The target was the ribosomal processing cysteine protease Prp from an Oscillospiraceae bacterium.

Target sequence: MTKVVFFADSDSRICGFEISGHSTEAEKDAEGKIVCSAVSSAAYMTANTVSDIIGDEINSEVLDGYMRIIVKHPSEASQKVLEGFKLHISELSKQYQTRITTLTEV

Starting minibinder, 84 residues: SSTQEFFLRALAEFARVIREHPDDPEVQLEAFERMLEEARSEREAIFVYEAALANVLPNPGLSIEQKLELMDAMREALERARAQ

Modelled complex:
Amino acid sequence: MTKVVFFADSDSRICGFEISGHSTEAEKDAEGKIVCSAVSSAAYMTANTVSDIIGDEINSEVLDGYMRIIVKHPSEASQKVLEGFKLHISELSKQYQTRITTLTEV
Amino acid sequence: SSTQEFFLRALAEFARVIREHPDDPEVQLEAFERMLEEARSEREAIFVYEAALANVLPNPGLSIEQKLELMDAMREALERARAQ
Repeated sequence: MTKVVFFADSDSRICGFEISGHSTEAEKDAEGKIVCSAVSSAAYMTANTVSDIIGDEINSEVLDGYMRIIVKHPSEASQKVLEGFKLHISELSKQYQTRITTLTEV
Repeated sequence: SSTQEFFLRALAEFARVIREHPDDPEVQLEAFERMLEEARSEREAIFVYEAALANVLPNPGLSIEQKLELMDAMREALERARAQ
């Protein structure tokens, strides 16, 4: 089970996310391995897009089966990329029902 | 920068290949291998790998078994490229 937490600021704009339980070694079956890799790769692509393409400053903490990304002062472009990541996770949850738990923290 | 332009090209190529060949894992793998060969640094190679996975694994045109085989093939190709 992969857990995805979206962080929102006081204006309800997404400013980061946290992922846990997305290690492929924690999943025993084929679908679970795919979901873990799909969430992990999308998260890394999102973080690298924010930092390397848009150029916004991020704070990151990455451990085995854990990733936390905070965009310190998200530009409009980074906010849209983060919303795109949230949408992507929502679509994965529809495709791989019961594999992903999401929530938003303010 | 030329690295940023490469990242954008890789994203566009994977989107195009999935759109045009959603049920063909070999064409998708071939696109990955082409972009991987164009990568000029370990950072570019790793980005190509993560971007390819992010596009391929949600693709409903592939079966679970096809996705697993593709994951393994992409990982092996990345490992070969990094060893050079």

Every structure and binding effect described here was predicted by computation rather than measured.

The first mutant was R43A, and its predicted binding was weaker than that of the parent, here the starting design. Arg43, in the binder's third helix, had formed a salt bridge with target Asp52. Alanine has neither the charge nor the reach for that pairing, which probably explained the loss, although the mutant could not be placed reliably on the target.

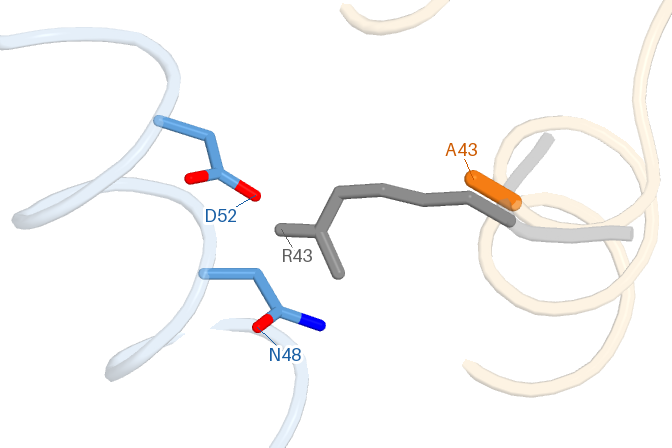
R43A beside target Asn48 and Asp52, with the old side chain in gray, the new one in orange and target residues in blue. The close-ups each come from a single predicted structure, whose polar contacts are dashed; the text goes by what most predictions agree on, which may be fewer bonds.

For A54V/L57F/L68F, the computed result was a large loss relative to the parent. In binder helix 3, Ala54 had rested against target Ser41, Ala42 and Met45, and Leu57 against Ile34, Ser37 and Ala38, with backbone hydrogen bonds to Ser41 and Tyr96 respectively. Leu68, in helix 4, had covered target Ala30 and Ile34. Each swap added bulk, so crowding was a plausible cause, but there was no dependable structure and no way to single one out.

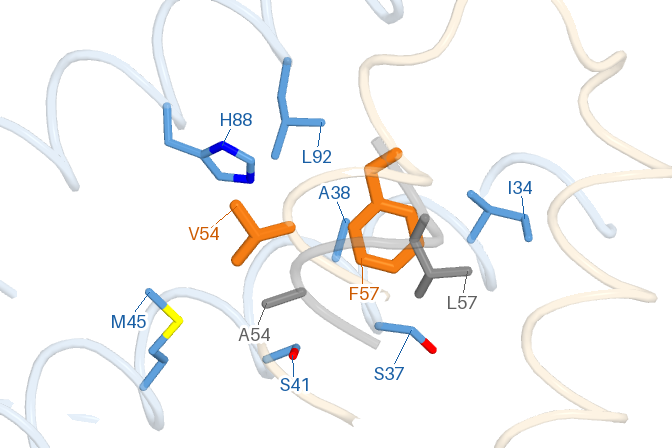
L57F and A54V among target Ile34, Ser37, Ala38, Ser41 and Met45.

P60R was expected to bind far more weakly than the parent. Pro60 sat in the binder loop between helices 3 and 4 and only grazed target Gln95, too little contact to explain the result. The mutant had no convincing bound arrangement. Proline restricts the backbone, so it may have helped to position nearby binder Pro58, which lay against target His88 and Leu92.

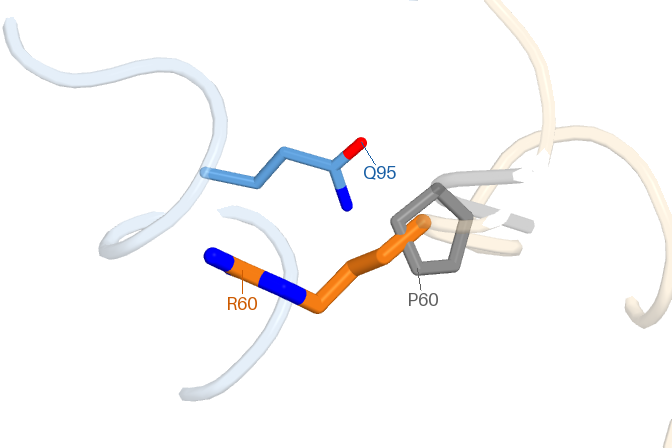
P60R near target Gln95.

According to the structural model, L68H greatly decreased binding. The leucine in binder helix 4 had made a nonpolar contact with target Ala30 and Ile34, and no reliable complex emerged with histidine in its place. A polar ring probably suited this patch poorly, since neither target side chain offers a hydrogen-bonding partner.

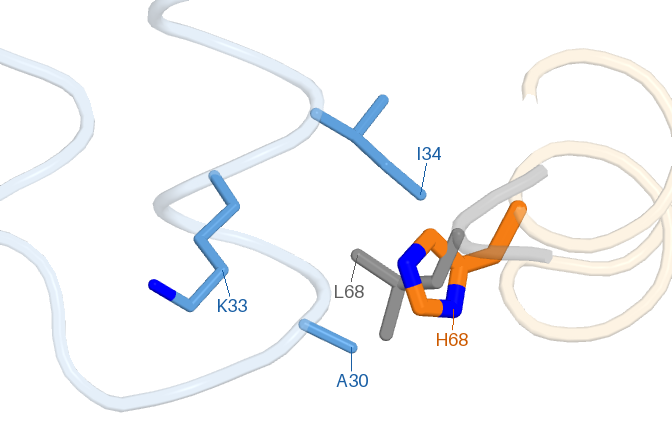
L68H with target Ala30, Lys33 and Ile34.

Next came E50N/G61S, whose predicted binding was far stronger than the parent's. Glu50 in binder helix 3 had leaned on target Tyr44, whereas Asn50 met both Tyr44 and Ser41, and binder Ala51 gained contact with target Met45. The shorter, neutral amide may have let the helix settle without the cost of partly burying a charge. Binder loop position 61 had no lasting contact before or after, but its contribution could not be separated. Both swaps were carried into the new parent.

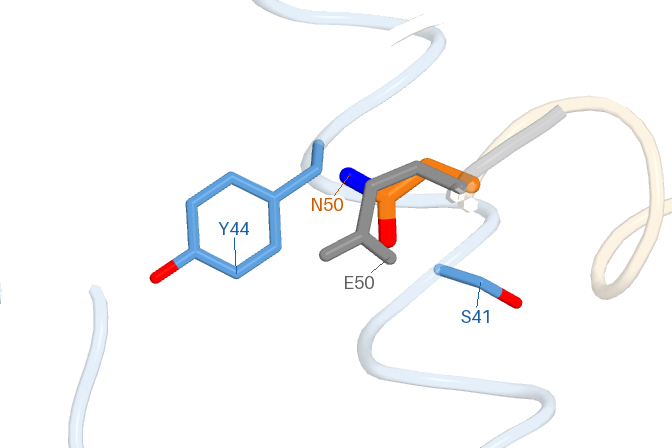
E50N against target Ser41 and Tyr44.

The modelled result for Q4I/L53N/L57V was a heavy loss against that parent. Gln4 in binder helix 1 had touched target Ile53 and hydrogen-bonded to its backbone. In helix 3, Leu53 had lain on target Ser41, and Leu57 had spanned target Ile34, Ser37 and Ala38. The mutant's placement was too uncertain to show new contacts. Removing the amide at position 4, making position 53 polar or putting a shorter, beta-branched residue at 57 could each have contributed.

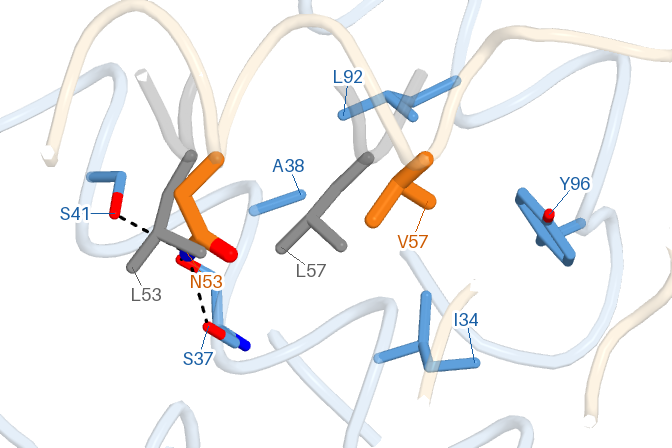
L57V and L53N facing target Ile34, Ser37, Ala38 and Ser41.

With I64Y, binding was expected to be weaker than the parent's. Ile64 in binder helix 4 had contacted target Ile34. Tyrosine kept that contact, extended to target Glu31 and Tyr96, and hydrogen-bonded to Glu31, while binder Leu68 picked up target Lys33. These added contacts did not explain the decline, though fitting a large ring and stripping water from polar groups may have cost more than they returned.

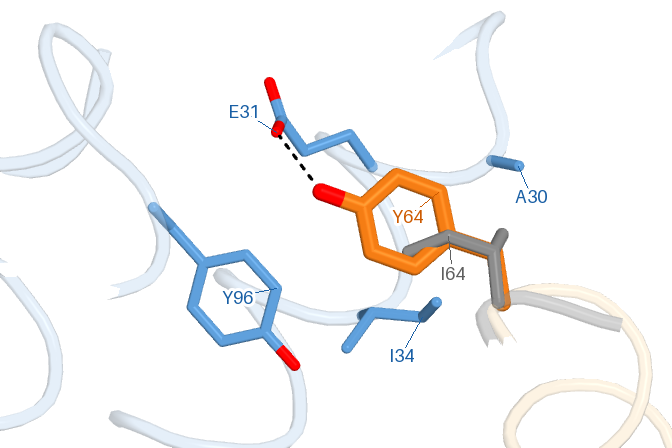
I64Y among target Ala30, Glu31, Ile34 and Tyr96.

In the model, I46R increased binding, and this mutant became the parent. Neither isoleucine nor arginine at this position in binder helix 3 held a persistent contact with the target, so the interface gave no direct explanation. A charged side chain may have suited an exposed site better, or improved electrostatics at a distance.

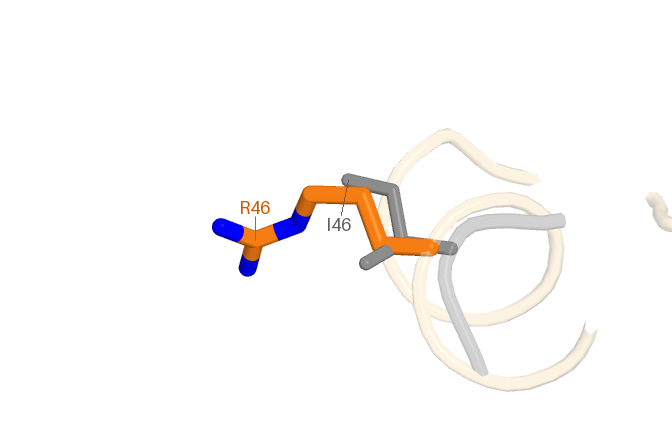
I46R, with no target residue close enough to be drawn.

The Q4R/A15P/E37A mutant followed, and its computed binding was stronger than the parent's. At binder position 4, arginine stayed against target Ile53 but lacked the hydrogen bond that glutamine had made to its backbone. Positions 15 in helix 1 and 37 in helix 2 did not engage the target consistently in either design. The contacts left the gain unexplained, and proline usually destabilizes a helix, so no general rule followed. All three swaps passed together into the new parent.

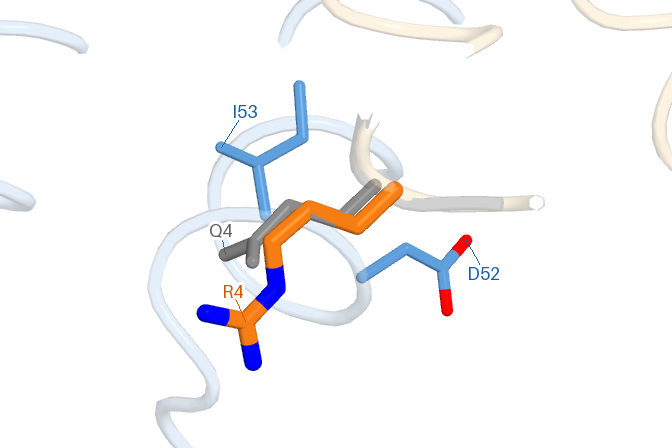
Q4R beside target Asp52 and Ile53.

For A51L/M71I, the prediction was a large loss relative to the parent. In binder helix 3, Leu51 made fuller contact with target Met45 than alanine had, but binder Leu53 came away from target Ser41. In helix 4, Met71 had reached target Lys33, Ile34 and Ser37, and isoleucine no longer reached Lys33. Either the larger leucine propping up helix 3 or the shorter reach at position 71 might have been responsible.

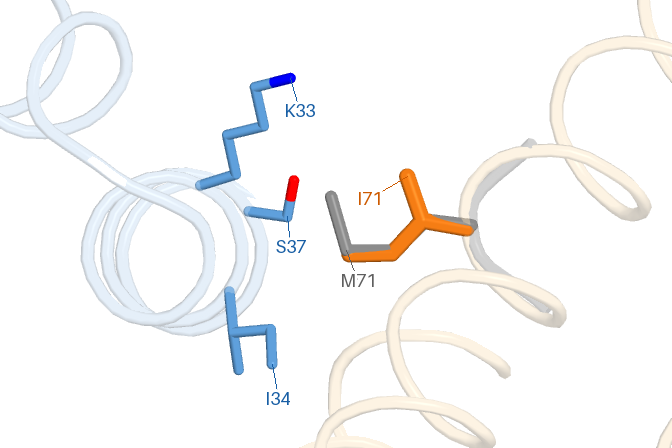
M71I with target Lys33, Ile34 and Ser37.

R4V/L11I/N50H was expected to bind more weakly than the parent. In binder helix 1, Val4 still met target Ile53, but Ile11 only brushed target Met45, Thr49 and Ile53, where leucine had sat against Met45. His50 kept the contacts with target Ser41 and Tyr44 and added a hydrogen bond to Ser41, and binder Arg46 reached Tyr44. However, Ser41 lost its packing with binder Leu53 and its hydrogen bond to the backbone of binder Ala54, which may have been a poor exchange.

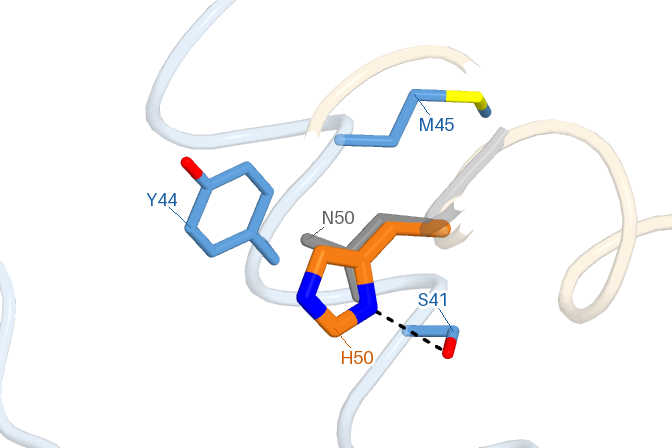
N50H next to target Ser41, Tyr44 and Met45.

According to the model, K67Y sharply decreased binding. Lys67 in binder helix 4 had lain along target Ile34 and hydrogen-bonded to target Tyr96. Tyrosine retained only the Ile34 contact. The disturbance also spread, as binder Leu57 lost both Ile34 and its backbone hydrogen bond to Tyr96, and binder Met71 lost target Ser37. Lysine's flexible hydrocarbon stem and polar tip apparently served this site in a way that a rigid ring could not.

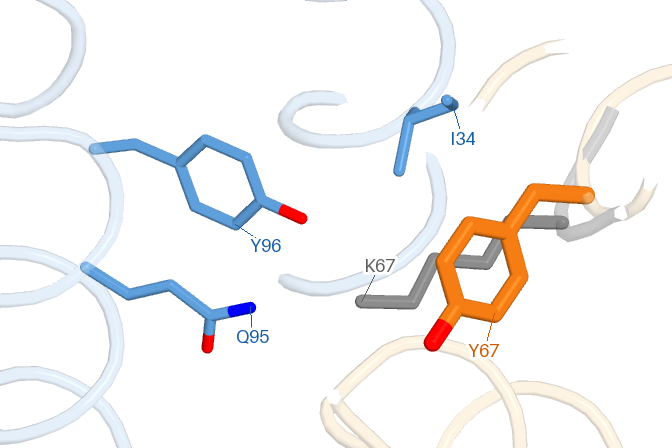
K67Y among target Ile34, Gln95 and Tyr96.

R4E was assessed next, and its predicted binding was about on par with that of the parent, which was retained. Glutamate at binder position 4 rested on target Ile53, as arginine had. Reversing the charge made little difference even with target Asp52 nearby, suggesting that this contact did not depend on charge.

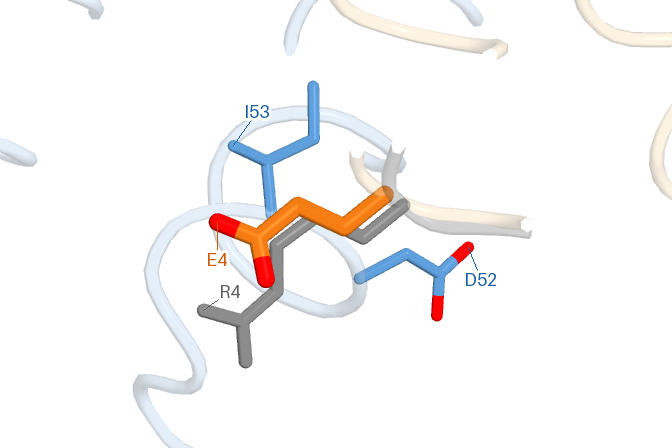
R4E beside target Asp52 and Ile53.

The computed outcome for L8E/L57F was a steep loss relative to the parent. Leu8 in binder helix 1 had contacted target Ile53, and binder Leu57 had fitted against target Ile34, Ser37 and Ala38. No trustworthy structure showed where the new side chains went. A charge beside Ile53 and an oversized ring at position 57 were both plausible causes. As before, L57F came with another change, so its own effect remained uncertain.

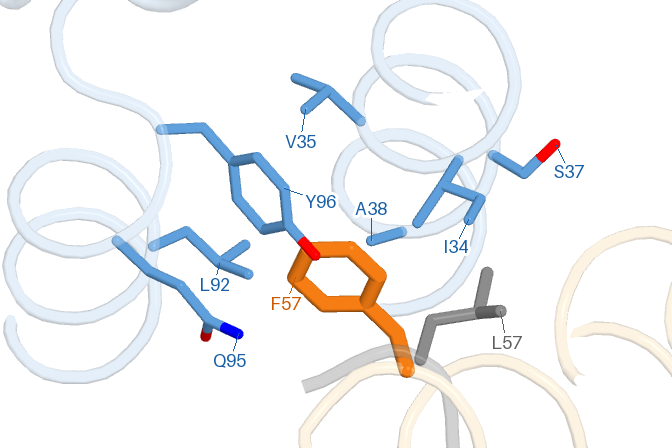
L57F surrounded by target Ile34, Ser37, Ala38, Leu92 and Tyr96.

For R43V/L53E/N55Y, expected binding was weaker than the parent's. All three swaps lay in binder helix 3. Val43 gave up the salt bridge with target Asp52, while Tyr55, like asparagine, merely skimmed target Met45. Glu53 hydrogen-bonded to target Ser41 in place of leucine's packing, and binder Asn50 also bonded to that serine, but the backbone bond from binder Ala54 disappeared. The missing salt bridge was a likely contributor, given R43A, and the rearrangement around Ser41 may have added to the loss.

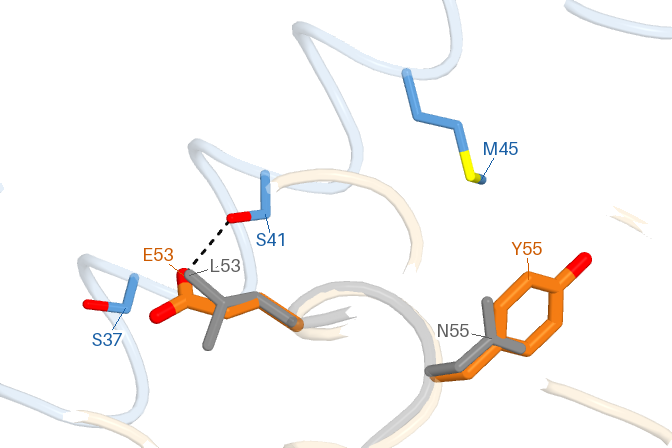
L53E and N55Y with target Ser37, Ser41 and Met45.

In the structural model, L11Y/N50I greatly reduced binding. Binder Tyr11 kept leucine's contact with target Met45, added Thr49, and hydrogen-bonded to Thr49 and the Met45 backbone. Binder Ile50 touched target Met45 as well as Ser41 and Tyr44, and binder Ile64 gained target Ala30. Meanwhile binder Arg4, Phe47 and Leu53 parted from target Ile53, Met45 and Ser41 respectively. The new side chains may have competed for room around Met45 and shifted helices 1 and 3.

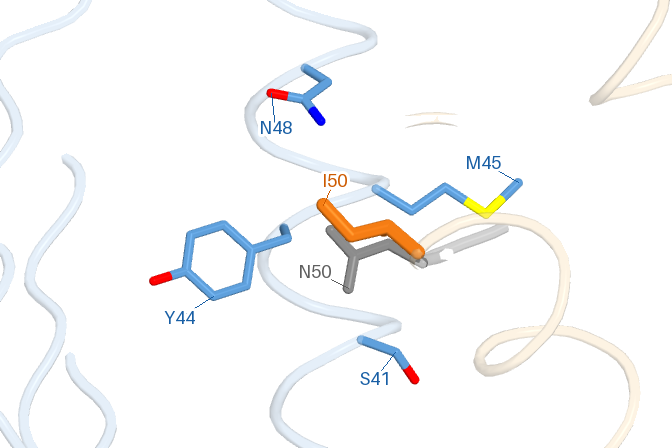
N50I against target Ser41, Tyr44, Met45 and Asn48.

The best design overall carried Q4R/A15P/E37A/I46R/E50N/G61S. It had a confidently modelled interface and was predicted to bind far more strongly than the starting design.

Final sequence: SSTREFFLRALAEFPRVIREHPDDPEVQLEAFERMLAEARSEREARFVYNAALANVLPNPSLSIEQKLELMDAMREALERARAQ

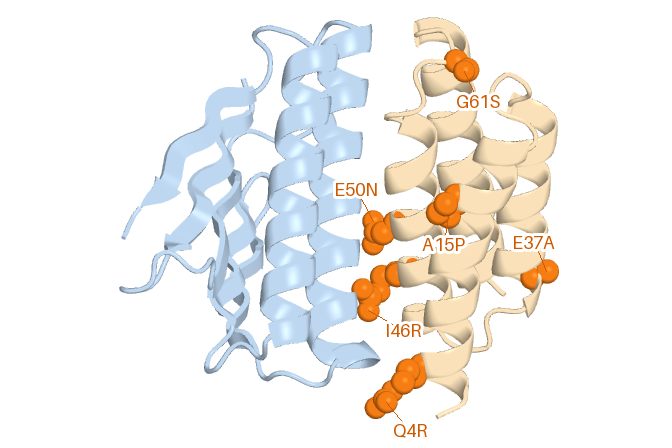
The whole final complex, with the target in pale blue, the binder in pale orange and side chains that differ from the start as orange spheres.

Overall, the predictions favored a close, largely nonpolar fit along the target's helical surface from Ala30 to Ile53. At the center, that meant a small Ala54 flanked by Leu53 and Leu57 on the binder, with backbone hydrogen bonds from positions 54, 57 and 58 to target Ser41, Tyr96 and Gln95. Around target Ile34, they favored aliphatic side chains at binder positions 64, 68 and 71, plus Lys67 to reach Tyr96. At the other end, binder Phe7, Leu8, Leu11 and Phe47 supplied hydrophobic cover for target Ile53 and Met45, and Arg43 supplied a positive charge for target Asp52. Compact, neutral Asn50 was preferred on the binder, though it arrived together with Ser61. Arg46 and Pro60 were favored despite little or no direct contact, and position 4 accepted either charge.

The predictions disfavored aromatic rings at binder positions 64, 67 and 68, removal of the Arg43 salt bridge and replacement of Pro60 with arginine. Evidence against changing Ala54, Leu53 or Leu57 came only from combined swaps, but it was consistent. Extra hydrogen bonds were no guarantee of a gain, and every mutant that lost the packing of binder Leu53 on target Ser41, or the Ala54 backbone bond to that serine, was predicted to bind more weakly.